The surface that this antibody Fv covered on its target, a DUF5666 domain-containing protein from Pseudomonadota, was mostly loop: a tryptophan-bearing stretch and a proline-rich turn, bordered by charged strand residues and a helix. Every structure here was modelled, and every effect on binding was a computed judgement of the interface rather than a measurement.

Target: MSLRSTAILVAALAIAAGTATAWAHHGWSWAEAEQMQLRGVVKQVQIAPPHPWLDVQTADDGLWRVELGNPSQTQRAGFVEGSAKPGDAVVATGNRSQDRAEKRMKAVQISVGGKTYDIYPERIRR

Starting Fv: VH: QVQLQQSGAELVKPGASVKISCKASGYTFTYAAMNWVKQRPGKGLEWIGQINPGRGSTNYNGKFKGKATLTADKSSSTAYMQFSSLTSEDSAVYFCARSYDDDDVFFDYWGQGTTLTVSS VL: DIQMTQTTSSLSASLGDRVSISCRASQDIDDQLNWYQQKPDGTVKLLIHYAKYLNSGVPSRFSGSGFGTDYSLTITNLEQEDIATYFCQQSKEEPVTFGAGTKLEIK

Predicted complex (target, then binder):
């Protein structure tokens, strides 16, 4: 988002450059490239620099730190104070830490409180 | 405490190559990007590029493509910048600088700088 | 590339003063503007990121403001340790670029 937040994907045609994987911005250096979905209950929310975050309690995989975008990017996605509260059910889509002992992910999309927030819309995989 | 310790000053001749190191401590090296910045007297600061140590992927300012090569050694938590075909225009202080995420390029910790002098 | 302009190259002020350092981007950078302090010994520190968020450990007498293309760093109650050169930097698009710097001196 901030530098080149756009992942350049190979569309089926017309793009004259090489493949998106050859020219795309890579994900976060600490996170795996593959996206995963995390389901749980919000335990804590912090809307503060440098990155807003949620603590999410899962049923069988412990407590996870879910990081959002930078403050400007998170606000532009519509995620503000009050968007999530302790006790809310949440689904986070994002990229987990490469260190599998660390329960941490960078969220590209969050669903909570009946709303879906696209934190990094160009990085969302279906 | 996060620290970035750079290798010492270099005095080299035109046409030579040089490799500058930046050893990181106080955080998990693969969790942040490492950037390099050039400072010439009176010319301000120029971003050279970044490396993502976890994947080894690099992203360069086009001005420095073919001139600078960024690498990282995860086992020693050290980032490297190599210059080839040095000229007097390469004389500068070079900083390594950490960014929190590779999409969030603000430099929260800086090395002490490495002075490179290219003298004929 | 996005050009960052700091029109004031040097600035003299007295202890206790309030000073403001301006930075203009050649296009809208959506608050993706950072401020750095370089001390005379060459050391560089982040002061402010995303236009107005103070980095950890930075005194509250520093503040950032602005939007769009026009940004400012304000230092209140100027202290001797504030002798430094101040750089703005945009992170909206690659390559990230810096202003030429504003050198602050205490008279």

Numbering is sequential along each chain. Antibody residues are marked heavy or light, and unmarked ones belong to the target. Each mutant was compared with the template, the best design up to that point.

The first mutant had asparagine in place of heavy Arg55, leucine in place of heavy Asp102 and serine in place of heavy Asp104. These had respectively hydrogen-bonded to the Ala31 and Glu32 backbone, grazed His26 through Ser29, and bonded to His51 and Asn70. Predicted affinity fell. No reliable pose emerged, so lost hydrogen bonds were only a plausible cause.

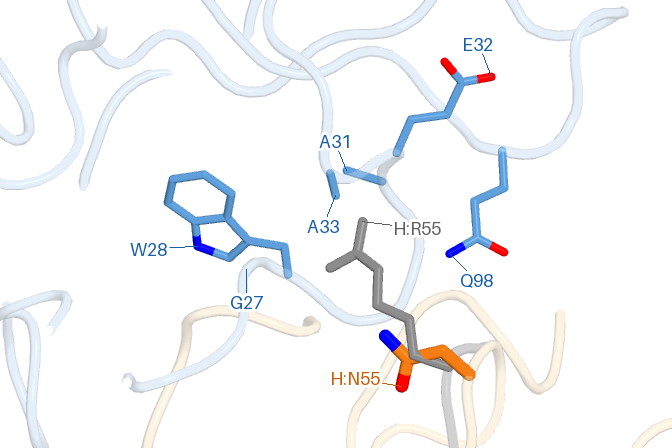
Asparagine (orange) in place of heavy Arg55 (gray), with target Ala31, Glu32 and Ala33 in blue. Only one of the repeated predictions is pictured each time, with dashes for its possible hydrogen bonds; the text follows the consensus of the predictions, so the two can differ.

Next came glutamate in place of heavy Asp101 and asparagine in place of heavy Asp104, both in CDR-H3. Each aspartate had hydrogen-bonded to His51, and the former had also made a salt bridge with Lys106. Predicted binding was greatly reduced, with no dependable pose to show why.

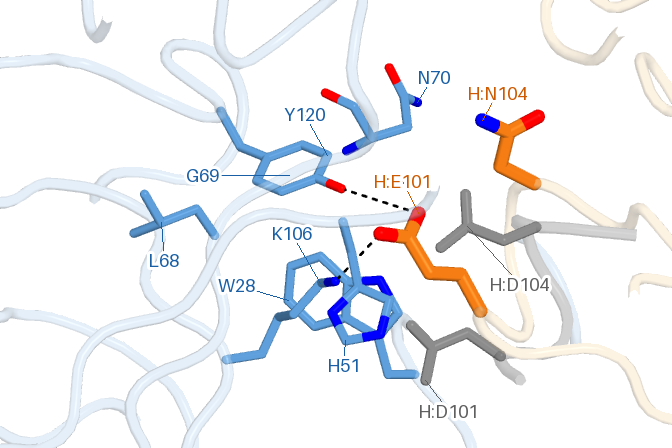
Heavy Glu101 and heavy Asn104 replacing aspartates near His51, Asn70 and Lys106.

Phenylalanine in place of heavy Val105 was combined with methionine in place of light Gln32 and glutamate in place of light Lys92. Only the glutamine had reached the target, brushing Arg76. Predicted affinity rose, and this became the template. In a shifted pose, the methionine lay against Asn70 and Ser72, while the glutamate bonded to Ser72 and paired with Arg76. Offering that arginine an opposite charge probably helped, though no change was tested alone. The phenylalanine found no steady partner.

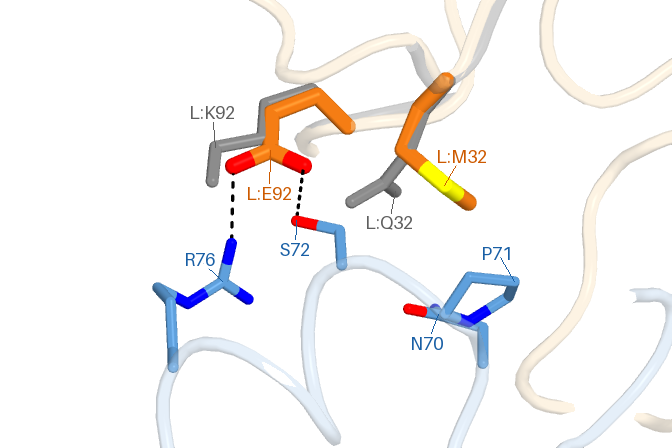
Light Met32 and light Glu92 replacing glutamine and lysine near Asn70, Ser72 and Arg76.

Another mutant put tyrosine in place of heavy Ala32, which had skimmed Ser29, and glycine in place of heavy Asp103, which had hydrogen-bonded to Trp28 and Tyr120. Predicted affinity fell sharply, and the pose was uncertain. Glycine could not supply side-chain bonds and may have loosened CDR-H3.

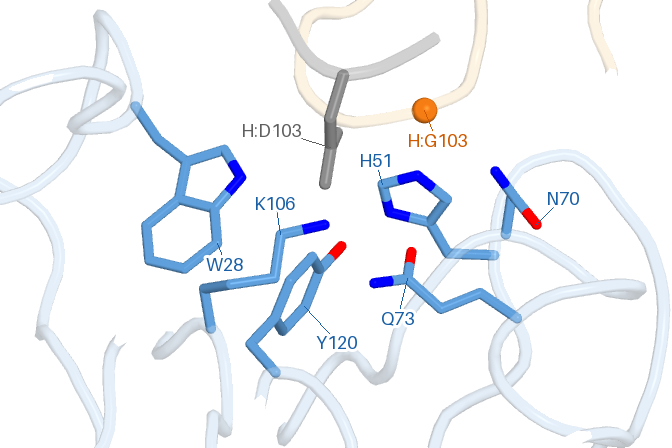
Glycine in place of heavy Asp103, near Trp28 and Tyr120.

Glutamate in place of heavy Asp101 and asparagine in place of heavy Asp104 were then tried on this template. Here the former aspartate had engaged Trp30 and Lys106, and both had touched His51. Again predicted binding was much reduced, without a trustworthy structure to explain it.

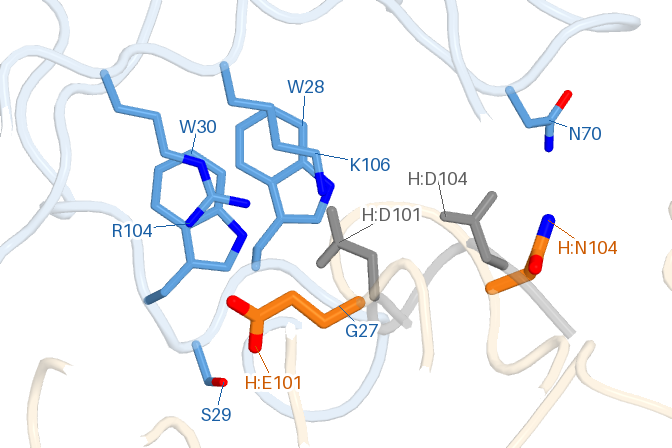
Heavy Glu101 and heavy Asn104 replacing aspartates near Trp30, Asn70 and Lys106.

Arginine went in place of heavy Ala32, glutamate in place of heavy Ser57 and serine in place of light Lys52. Apart from the alanine's slight touch on Ser29, none had made steady contact. Predicted binding improved, and all three were kept. The glutamate rested against His26, a reasonable partner for an acid, while the arginine only skimmed Ser29 and the serine stayed clear. Heavy Asp102 gained hydrogen bonds to Ser29, suggesting a better-seated target loop.

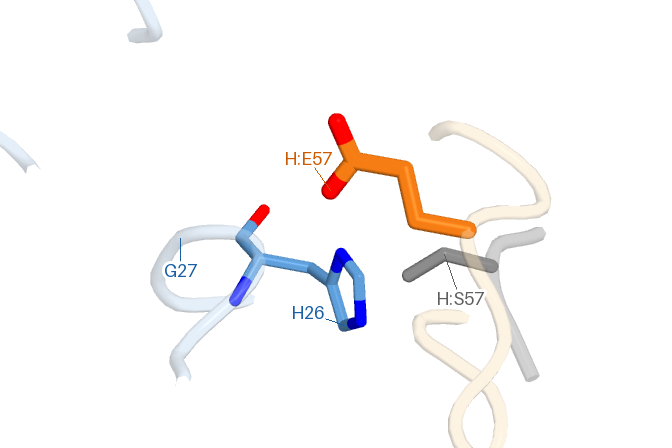
Glutamate in place of heavy Ser57, beside His26 and Gly27.

The following mutant carried alanine in place of heavy Thr58, serine in place of heavy Asp101 and aspartate in place of light Tyr53. The threonine had grazed His26, the original aspartate had held Trp30 and Lys106, and the tyrosine had covered Pro49. Predicted affinity fell steeply. Although no pose was reliable, losing the salt bridge or the ring against proline could have been responsible.

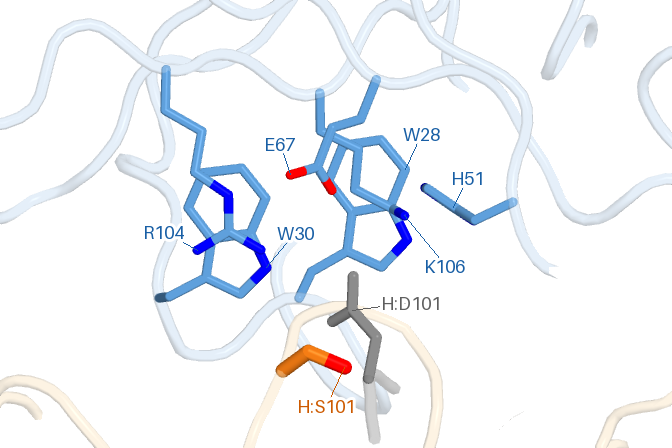
Serine in place of heavy Asp101, near Trp30, Glu67 and Lys106.

The updated template then received glutamate in place of heavy Asp101 and asparagine in place of heavy Asp104. The former aspartate had still been bonded to Trp30 and Lys106, the latter to His51. This time predicted affinity rose, and the pair was carried forward. Glutamate kept both bonds and reached Trp28, asparagine bonded to the Pro50 backbone and met Asn70, and heavy Tyr100 gained a hydrogen bond to His51. The pair's value apparently depended on the three changes adopted just before, though the contacts did not reveal how.

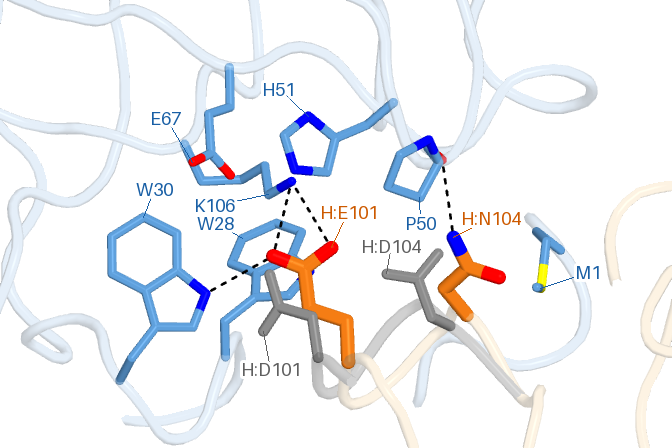
Heavy Glu101 and heavy Asn104 replacing aspartates near Trp28, Pro50 and Lys106.

Arginine in place of heavy Tyr31 came with histidine in place of heavy Asp103 and proline in place of light Glu92. The tyrosine had leaned on Trp30 and Gln98, the aspartate had bonded to Trp28 and Tyr120, and the glutamate had paired with Arg76. Predicted binding was greatly reduced and the pose unresolved, perhaps because separate anchors were disturbed together.

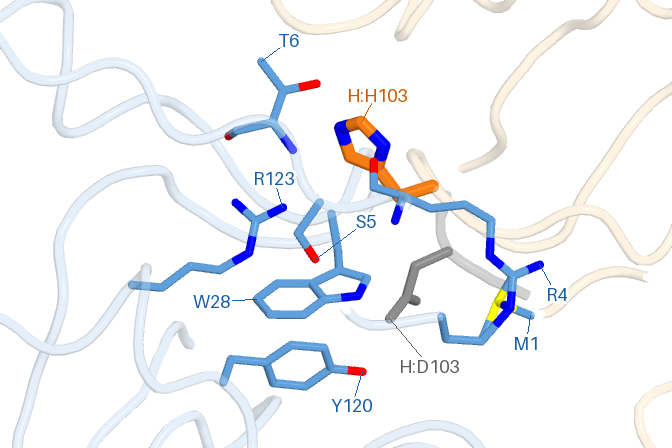
Histidine in place of heavy Asp103, near Trp28, Tyr120 and Arg123.

Within CDR-H3, valine went in place of heavy Tyr100, which had lain against Pro50 and His51, and glutamine in place of heavy Glu101, the partner of Lys106. A large fall in predicted affinity followed, with no credible pose. Valine lacked the ring and hydroxyl, and glutamine the charge; either loss could have mattered.

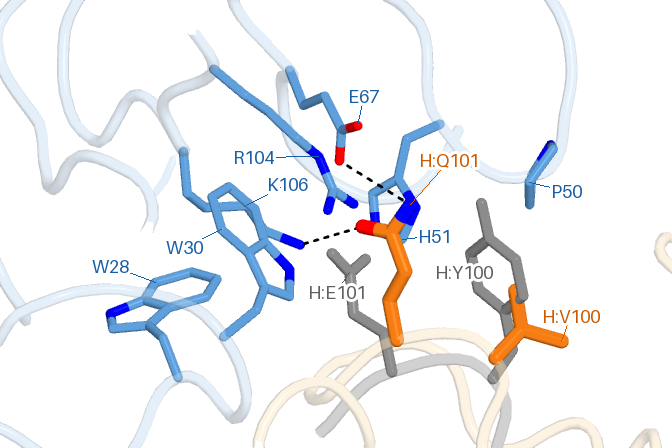
Heavy Val100 and heavy Gln101 replacing tyrosine and glutamate near Pro50, His51 and Lys106.

The next changes were aspartate in place of heavy Arg55, aspartate in place of heavy Glu101 and lysine in place of light Glu92. The arginine had bonded to the Trp28 and Ala31 backbone, and the glutamates had paired with Lys106 and Arg76 respectively. Predicted affinity dropped markedly. The pose moved, neither charge-reversed residue kept steady contact, and heavy Asp101 bonded to His51, leaving Lys106 to heavy Asp103. Plausibly, aspartate could not replace arginine as a hydrogen-bond donor, and lysine was unwelcome beside Arg76.

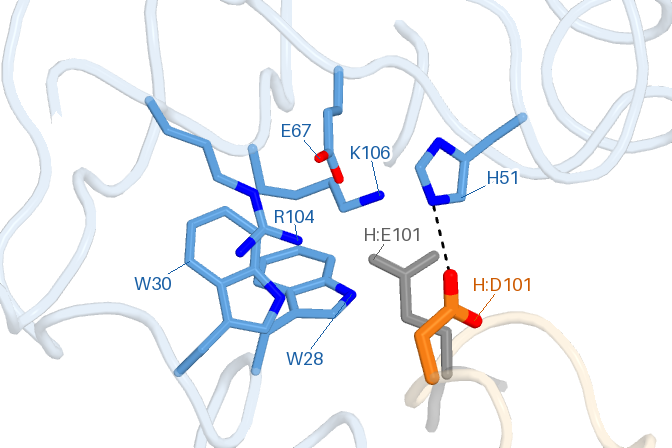
Aspartate in place of heavy Glu101, near Trp30, His51 and Lys106.

Histidine was tried in place of heavy Arg55, that same backbone partner, with glutamate in place of heavy Asp102, which had fitted against Trp28 and bonded to Ser29. Predicted binding was strongly reduced. In an altered pose, histidine merely brushed Ser29 and Gln98, while glutamate kept a bond to Ser29 but lost the packing. One side chain may have been too short, or the other too long.

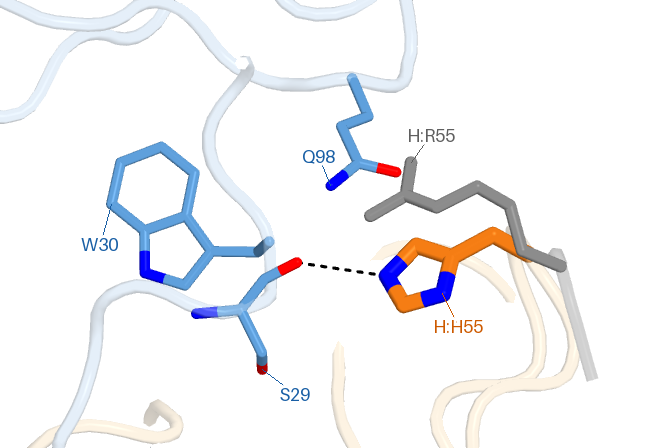
Histidine in place of heavy Arg55, near Ser29, Trp30 and Gln98.

In CDR-L1, serine went in place of light Asp30, which had hydrogen-bonded to Ser72, and asparagine in place of light Asp31, which had lacked a steady partner. Predicted affinity rose, making this the template. Serine only grazed Ser72 and asparagine remained unengaged, so the contacts did not explain the gain.

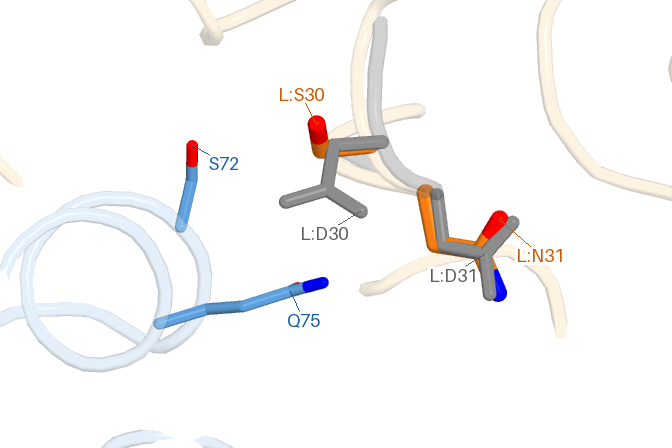
Light Ser30 and light Asn31 replacing aspartates near Ser72 and Gln75.

A further mutant had glutamate in place of heavy Tyr31, aspartate in place of heavy Asn59 and methionine in place of light His49, a framework residue. The tyrosine had contacted Trp30 and Gln98, the asparagine had skimmed His25, and the histidine had rested on Pro50. Predicted binding was far weaker. With the pose shifted, glutamate retained only Trp30, aspartate had no stable contact and methionine moved to Pro49. Losing the rings may have unsettled CDR-H3, where bonds from heavy Tyr100 and heavy Glu101 disappeared.

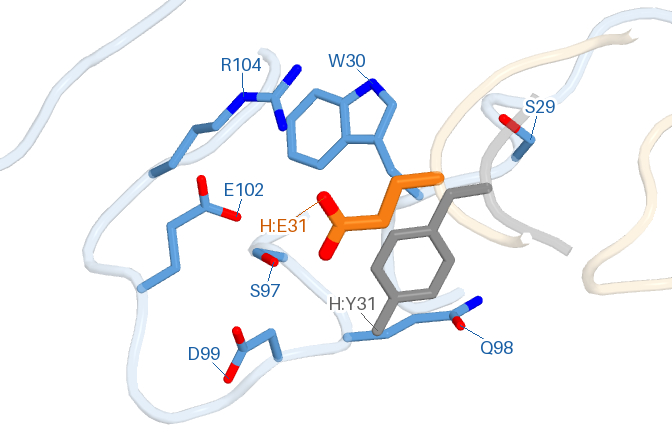
Glutamate in place of heavy Tyr31, near Trp30, Gln98 and Asp99.

Tyrosine in place of heavy Ala33, which had brushed Ser29, accompanied glutamate in place of light Tyr53, which had covered Pro49. Predicted affinity fell a long way, even though the new tyrosine bonded to the Gly27 backbone and pressed on Ser29. Glutamate still met Pro49 but probably suited its nonpolar ring poorly, and CDR-H3 lost bonds to His51 and Trp28.

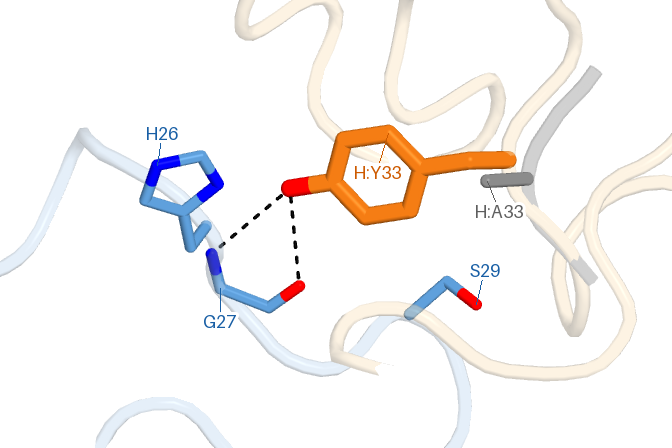
Tyrosine in place of heavy Ala33, near His26, Gly27 and Ser29.

Phenylalanine went in place of heavy Glu57, aspartate in place of heavy Asn104 and lysine in place of heavy Phe106. The glutamate had grazed Thr21 and His26, while the other two had held Pro50 by a backbone bond and by packing. Predicted binding was substantially reduced. The new phenylalanine lay on His26, but aspartate scarcely reached His51 and lysine only skimmed Pro50, suggesting a loosened grip on the proline turn.

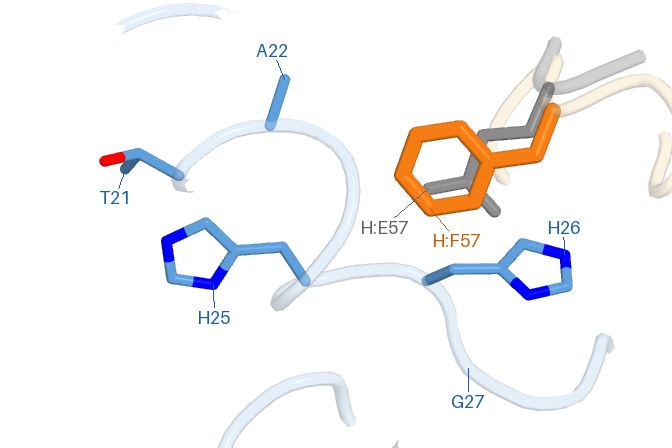
Phenylalanine in place of heavy Glu57, near Thr21, His25 and His26.

The best design overall was the template that gained light Ser30 and light Asn31. It also carried heavy Arg32, heavy Glu57, heavy Glu101, heavy Asn104, heavy Phe105, light Met32, light Ser52 and light Glu92. Its interface was modelled with confidence, and its predicted binding was greatly improved over the start.

Final Fv: VH: QVQLQQSGAELVKPGASVKISCKASGYTFTYRAMNWVKQRPGKGLEWIGQINPGRGETNYNGKFKGKATLTADKSSSTAYMQFSSLTSEDSAVYFCARSYEDDNFFFDYWGQGTTLTVSS VL: DIQMTQTTSSLSASLGDRVSISCRASQDISNMLNWYQQKPDGTVKLLIHYASYLNSGVPSRFSGSGFGTDYSLTITNLEQEDIATYFCQQSEEEPVTFGAGTKLEIK

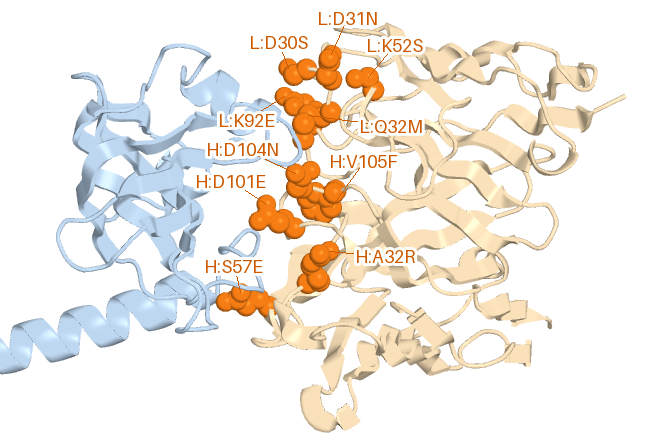
The final complex, with the target pale blue, the binder pale orange and changed side chains as orange spheres.

The predictions favored an acidic CDR-H3 core: heavy Glu101 at Trp30 and Lys106, heavy Asp102 at Ser29, and heavy Asp103 at Trp28 and Tyr120. They favored rings around Pro49 and Pro50, from heavy Tyr100, heavy Phe106, light His49, light Tyr50 and light Tyr53. At the edges, they preferred heavy Tyr31 on Trp30, the long donor heavy Arg55 at the Ala31 backbone, and light Met32 with acidic light Glu92 along the helix bearing Ser72 and Arg76. Mutants that put charges in place of those rings, stripped the core acids or reversed the edge charges all fared poorly, although grouped changes left individual blame uncertain. Heavy Glu101 with heavy Asn104 was favored only after other positions had changed, so a rejected pair was worth retesting on a new template.